The binder covers a surface of a Bacillales (2Fe-2S)-binding protein where a loop rich in glycine and cysteine lies among helices bearing arginine and lysine. All structures and outcomes described here are computed rather than measured, and real binding may differ.

Target sequence: MPTITYLTSGKSIEVGTEANLLRTSIRHGGEVPFKCGGGLCGTCRVKVVEGRENLSKVMRKEVDRIGREQIEEGYRLACQTFVNGDVTLVWGTDAESLPQPASSTRLANGRESAQPLSR

Starting binder, a 67-residue minibinder with two helices: PPPPSIVDAIFDFIFDQMNRFMDEIVDYIRRLLGGGGGDIDDIIADIIADIVNEFQDFILEILDRLD

Modelled complex:
């Protein structure tokens, strides 16, 4: 069973496949901040520190609200994101203090890259 | 894993409908405004989010009573 870890609040929840990150947080005390729940306001923005490959596809409204740069850094809108495997999330100041995932190195270099840029 | 409760199912259904409603309103307003204007889109999103937030508080209170 997938496990969602809301690291900032210290909660871990076992869920069925296709569980929504925000809806699970609301029902189980994950404490992800939210306002609209529909991808309009960006308040439910979280950074995926592990399990990024286990998430549903990035929605266009996520790119529209938070931008490709943040998406590539590992940010998602929790209200628009569903899980297919284990995932770990942070938000707020915890997200700002964490190292960037390997794909963000491509953004720092300003180059298109389908390959890891780390040495 | 246990199946979702009736409360979970109602919660998911309502949030699905709220998401569709928000998408439809944004699309409608964008068409009225000629398909773009980043500042206008942010203002519309903020207004809709405020309205939806009040509705969500109401829904969460109802779901708490069902539990």
């Amino acid at each position: 069973m997938p496990t969602i870890t809301y690291l900032t609040s210290g909660k871990s929840i076992e869920v069925g496949t296709e569980a929504n990150l925000l809806r699970t947080s609301i029902r189980h005390g994950g404490e992800v901040p939210f306002k609209c729940g529909g991808g309009l306001c960006g308040t439910c923005r979280v950074k995926v520190v592990e399990g990024r490959e286990n998430l549903s596809k990035v929605m266009r409204k996520e790119v529209d609200r938070i931008g490709r740069e943040q998406i590539e850094e590992g940010y998602r809108l929790a209200c628009q994101t569903f899980v297919n495997g284990d995932v770990t999330l942070v938000w707020g100041t915890d997200a700002e203090s964490l190292p960037q995932p390997a794909s963000s190195t491509r953004l720092a270099n300003g180059r298109e890259s389908a390959q890891p840029l780390s040495r | 894993p246990p199946p979702p409760s009736i409360v979970d199912a109602i919660f998911d259904f309502i949030f699905d409908q709220m998401n569709r409603f928000m998408d439809e309103i944004v699309d409608y307003i964008r068409r009225l405004l000629g398909g773009g204007g980043g500042d206008i889109d942010d203002i519309i999103a903020d207004i809709i989010a405020d309205i939806v937030n009040e509705f969500q508080d109401f829904i969460l209170e109802i779901l708490d009573r069902l539990d």

Each variant is built on the best design so far, called the reference, and compared with it.

Swapped into the starting design, M22Q, A45K, N53E and Q56L boost predicted binding and are carried forward. Like the methionine before it, binder Gln22 rests against target Leu40, but its amide adds a hydrogen bond to the target's Cys36 backbone. Binder position 56 trades its own bond to that backbone for nonpolar contact with target Phe34. Positions 45 and 53 keep their partners, and binder Asp46 gains a salt bridge to target Arg65. No single swap can be credited.

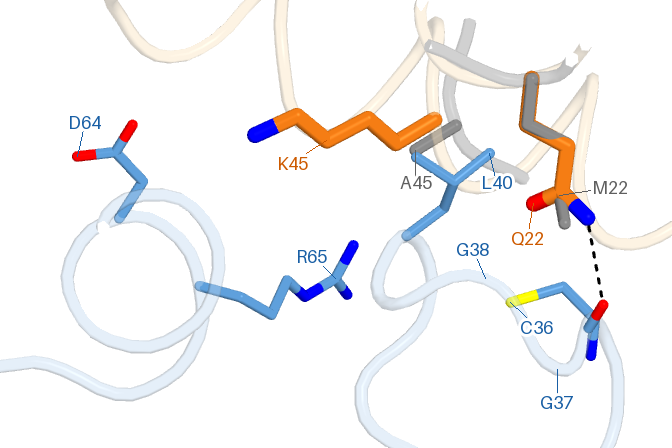
M22Q and A45K near target Cys36, Leu40 and Arg65, with old side chains in gray, new ones in orange and target residues in blue. Each close-up shows one of several predicted models, with close polar atoms joined by dashes; the discussion ignores those that don't recur across predictions.

With N19E, modelled binding stays about level, and the reference stands. In the binder's first helix, Asn19 hydrogen-bonds to the target's Gly37 backbone and Gln80. Glutamate keeps the latter bond and exchanges the former for contact with target Gly38 and a salt bridge to target Lys61, apparently an even trade.

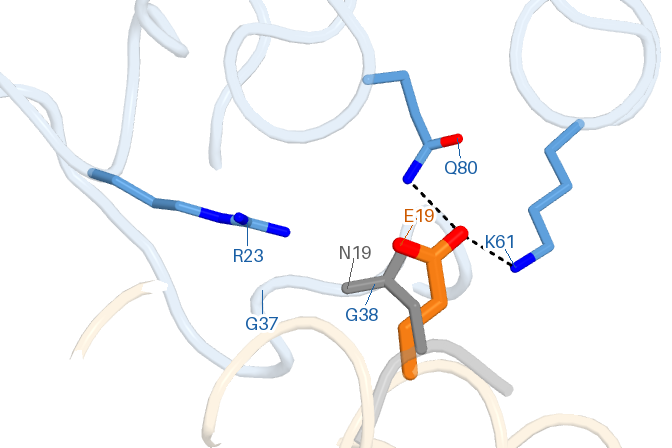
N19E beside target Gly37, Gly38, Lys61 and Gln80.

The expected consequence of P1Q is preserved binding, and the swap is not kept. Neither residue at the binder's N-terminus makes lasting contact with the target.

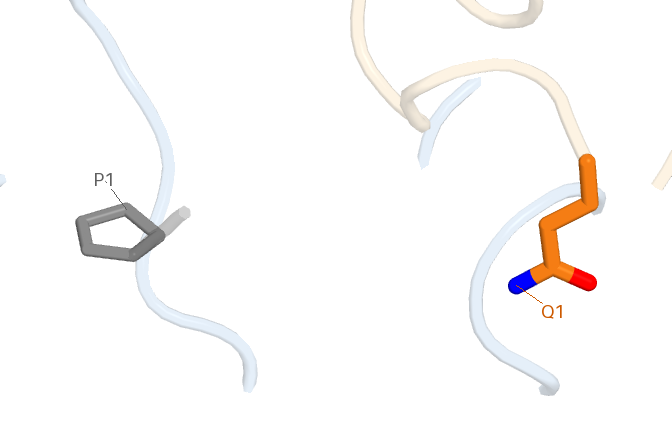
P1Q, with the old binder laid onto the new pose.

Introducing L60S decreases predicted affinity. Leu60, in the binder's second helix, lies against target Ile26 and Phe34, whereas serine only grazes Ile26. This nonpolar patch seems to need more than a small polar side chain can offer, and leucine stays.

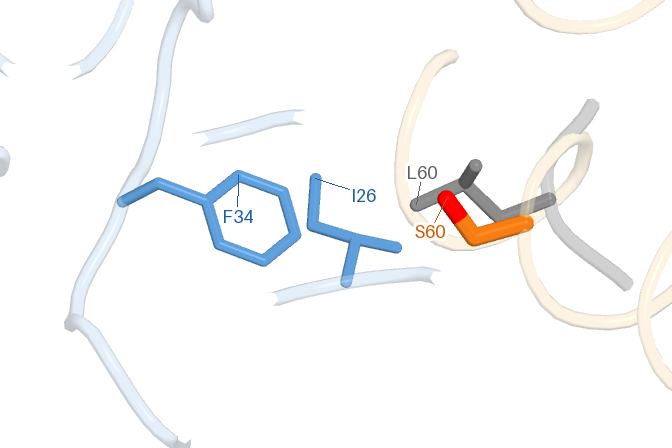
L60S beside target Ile26 and Phe34.

Together, F15L, D23K and L60K seem to hurt modelled binding severely, leaving the binder with no reliable placement. In the reference, binder Phe15 lies on target Arg23 and Ile26, binder Asp23 pairs with target Lys61, and binder Leu60 covers the nonpolar patch. Lysines facing a like charge and a hydrophobic surface are plausible causes, as is the lost ring.

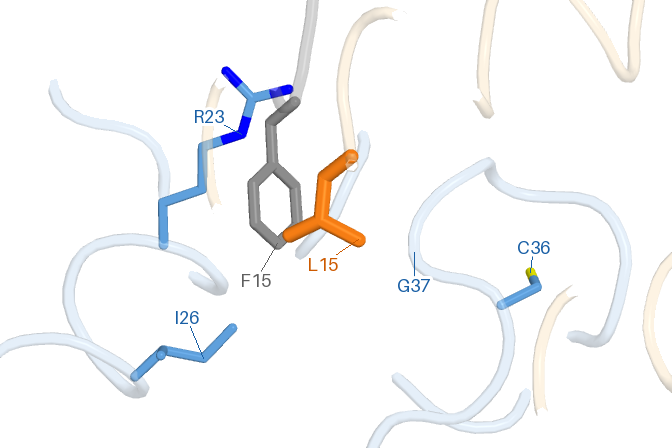
F15L with target Arg23, Ile26, Cys36 and Gly37.

For I43R, the computed verdict on binding is favorable, and the variant becomes the reference. Neither side chain at this second-helix position steadily touches the target. Nearby, binder Asp42 now leans on target Arg65, and binder Asp39 approaches the like-charged target Asp64. These contacts do not clearly explain the gain.

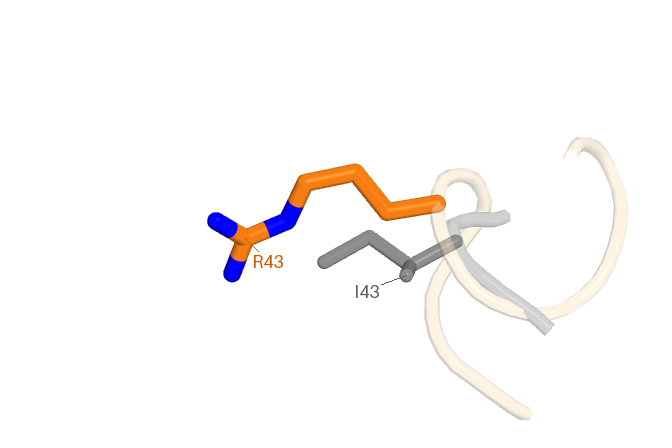
Close-up of I43R in the binder.

Placed in the reference, D42T, D50W and E53Q impair predicted binding. Binder Thr42 hardly reaches target Arg65, and Trp50 forfeits the aspartate's salt bridge to target Lys35, although binder Gln53 still touches that lysine. Removing acids opposite basic residues probably accounts for the loss.

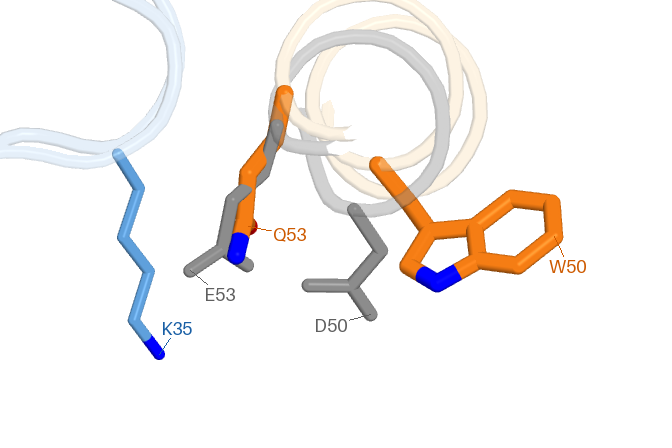
E53Q and D50W beside target Lys35.

With F11D, D23W and D46V, modelled binding deteriorates sharply, and no dependable bound arrangement emerges. The swaps remove the binder's Phe11 ring, which lies across target Arg23, Ile26 and Arg27, along with the acids that pair with target Lys61 and Arg65. Their separate costs are unknown.

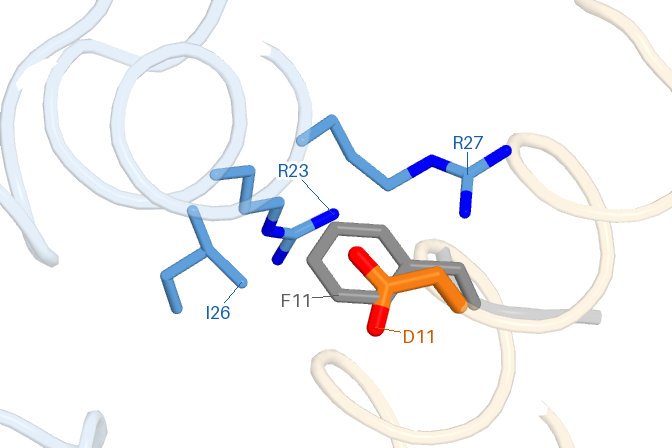
F11D laid onto the earlier design's pose, with target Arg23, Ile26 and Arg27.

The predicted consequence of F11Q, E24Y and D57K is stronger binding, and all three are retained. Binder Gln11 gives up target Ile26 but stays against Arg23 and Arg27, where a polar amide may suit the charged surroundings. Binder positions 24 and 57 have no stable target contact before or after, so the source of the gain is uncertain.

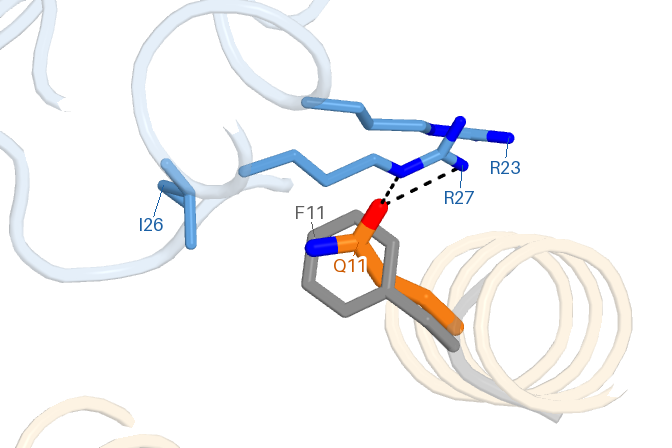
F11Q beside target Arg23, Ile26 and Arg27.

Introducing Q11M, D39E and D42K greatly decreases expected affinity. Binder Met11 regains contact with target Ile26, but Glu39, in the binder's connecting loop, loses touch with target Asp64. Binder Lys42 only brushes target Asp64 and Arg65. Repulsion from that arginine, on which the aspartate rested, may contribute.

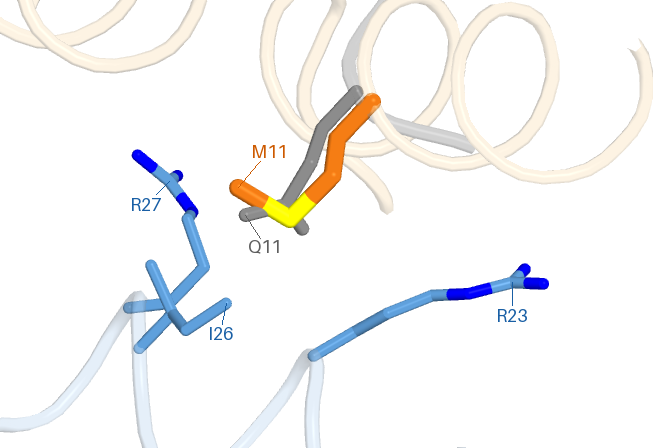
Q11M beside target Arg23, Ile26 and Arg27.

Together, P1S, A9R and N19E seem to help modelled binding, and they enter the reference. Binder Ser1 grazes target Gly16, while position 9 remains without a steady partner. Binder Glu19 again exchanges the bond to target Gly37 for contacts with Gly38 and Lys61. Because N19E alone was neutral, the benefit may come from the other swaps or from the combination.

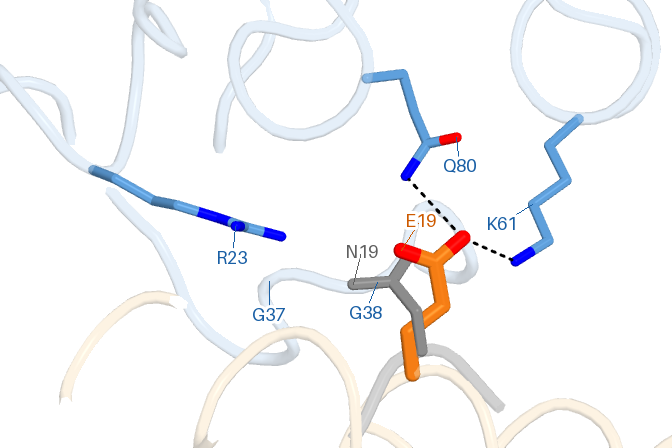
N19E with target Gly37, Gly38, Lys61 and Gln80.

For Q22S, V26L, A49Y and V52A, the computed verdict is strongly unfavorable. All four positions still touch the target loop spanning Cys36 to Cys41, but binder Ser22 lacks glutamine's bond to its backbone. Binder Glu19 also loses target Gly38 and Gln80, and binder Lys45 comes near the like-charged target Arg65. Redistributing side-chain bulk probably disturbs how the helices sit on the loop.

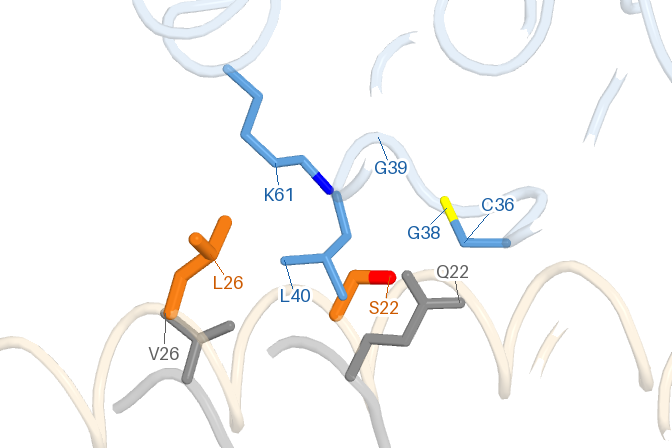
Q22S and V26L near target Cys36, Gly38, Leu40 and Lys61.

Swapped into the reference, E19N does not appreciably alter predicted binding, so Glu19 stays. Asparagine recovers the bond to the target's Gly37 backbone, keeps Gln80 and gives up the Lys61 salt bridge. The two residues again appear interchangeable.

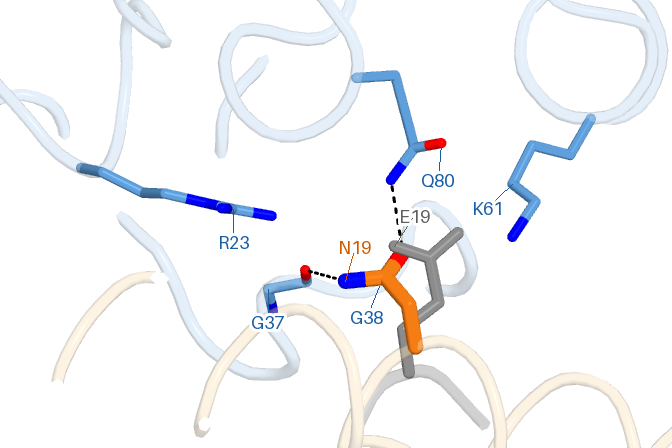
E19N beside target Gly37, Gly38, Lys61 and Gln80.

With P3H, R30K and E54P, modelled binding improves, and the variant becomes the reference. None of these positions holds a target contact before or after. Elsewhere, binder Lys57 gains a hydrogen bond to the target's Phe34 backbone, and binder Val52 leaves target Cys36. Proline tends to bend or break helices, so Pro54 may reposition this part of the second helix, though its effect is not isolated.

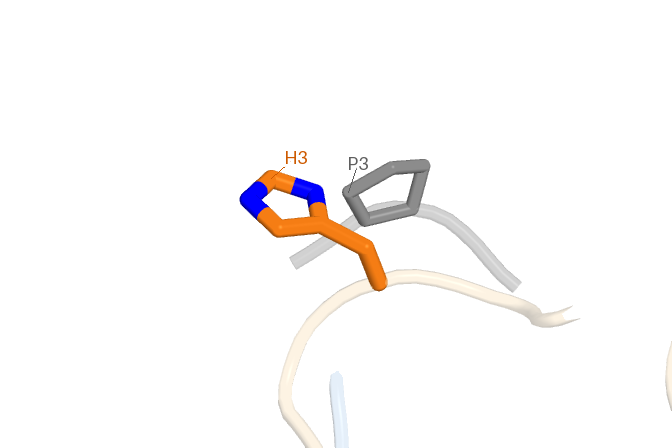
Close-up of P3H in the binder.

The expected consequence of E19N, D39E and L56N is weaker binding. Binder Asn19 returns to the target's Gly37 backbone, which binder Phe15 no longer touches, and binder Glu39 remains beside target Asp64. Binder Asn56 bonds to the backbone of target Lys35 and Cys36 but abandons leucine's contact with Phe34. Since E19N alone was neutral, that lost nonpolar contact is a plausible cause, although D39E may share in it.

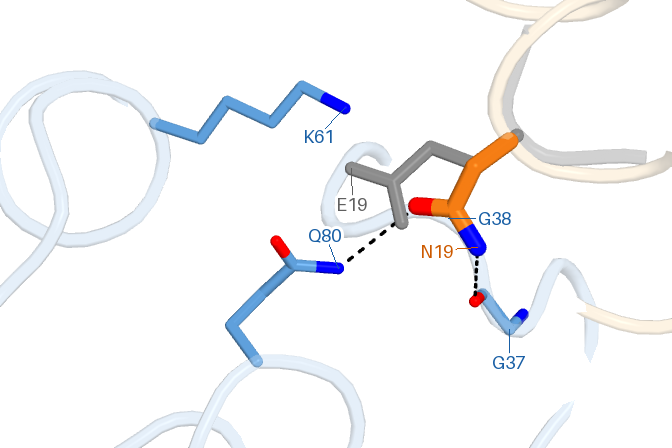
E19N with target Gly37, Gly38, Lys61 and Gln80.

Introducing E19N, D42K and L56F decreases predicted affinity. Binder Phe56 reaches both target Phe34 and Cys36, but binder Asn19 now only skims target Gly37, Gly38 and Gln80. Binder Lys42 lies against target Arg65 without the aspartate's salt bridge. The lost polar interactions may outweigh any benefit of the larger ring.

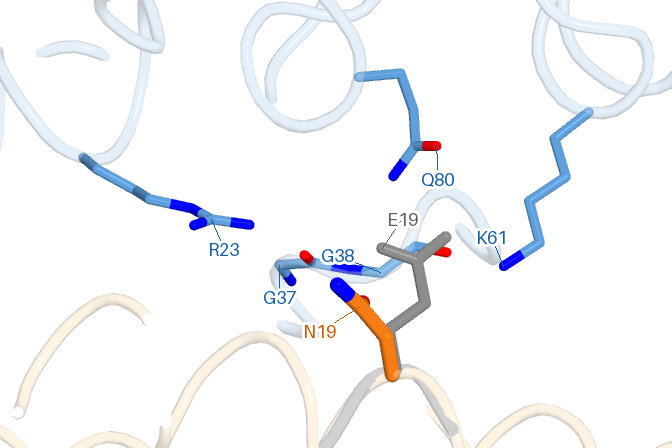
E19N near target Arg23, Gly37, Gly38, Lys61 and Gln80.

Together, Q11H, F15Y, Q22A and A49I seem to hurt modelled binding greatly, and the binder cannot be placed with confidence. In the reference, binder Gln11 and Gln22 bond to the target backbone at Arg23 and Cys36, respectively, while binder Phe15 and Ala49 sit against the target loop. Lost hydrogen bonds and crowding by larger side chains are both possible explanations.

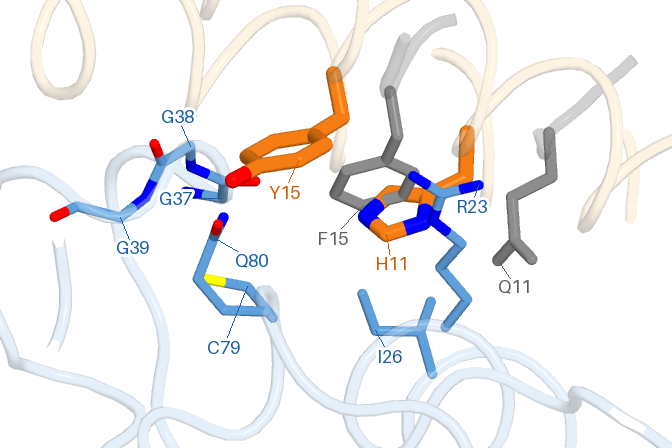
F15Y and Q11H near target Arg23, Ile26, Gly37 and Gln80.

The best design overall is the reference established by P3H, R30K and E54P. It also carries P1S, A9R, F11Q, N19E, M22Q, E24Y, I43R, A45K, N53E, Q56L and D57K. It is predicted to bind far better than the starting design, and its interface is modelled with confidence.

Final sequence: SPHPSIVDRIQDFIFDQMERFQDYIVDYIKRLLGGGGGDIDDRIKDIIADIVEPFLKFILEILDRLD

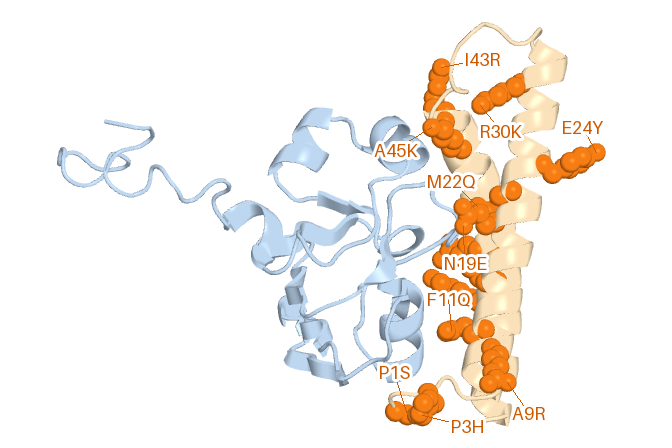
The final complex, with the target in pale blue, the binder in pale orange and side chains that differ from the start as orange spheres.

Against this target, the predictions favor a binder that meets the basic residues with acids: binder Asp8 and Asp67 at target Arg27, Asp12 and Asp16 at target Arg23, Asp23 at target Lys61, Asp42 and Asp46 at target Arg65, and Asp50 at target Lys35. They favor nonpolar side chains on the hydrophobic spots, with binder Phe15 on target Ile26, Val26 and Ile48 on target Leu40, and Leu56 and Leu60 on target Phe34. Of these, only Leu60 is tested alone. The preferred designs reach the target backbone with glutamines at binder positions 11 and 22, accept asparagine or glutamate at 19, and keep a small alanine at 49. Arginine at binder position 43 is favored despite having no steady target contact. The predictions disfavor serine at 60 and, on the evidence of combined swaps, replacing the acids at 23, 42, 46 or 50, shortening residue 22, or enlarging residue 49.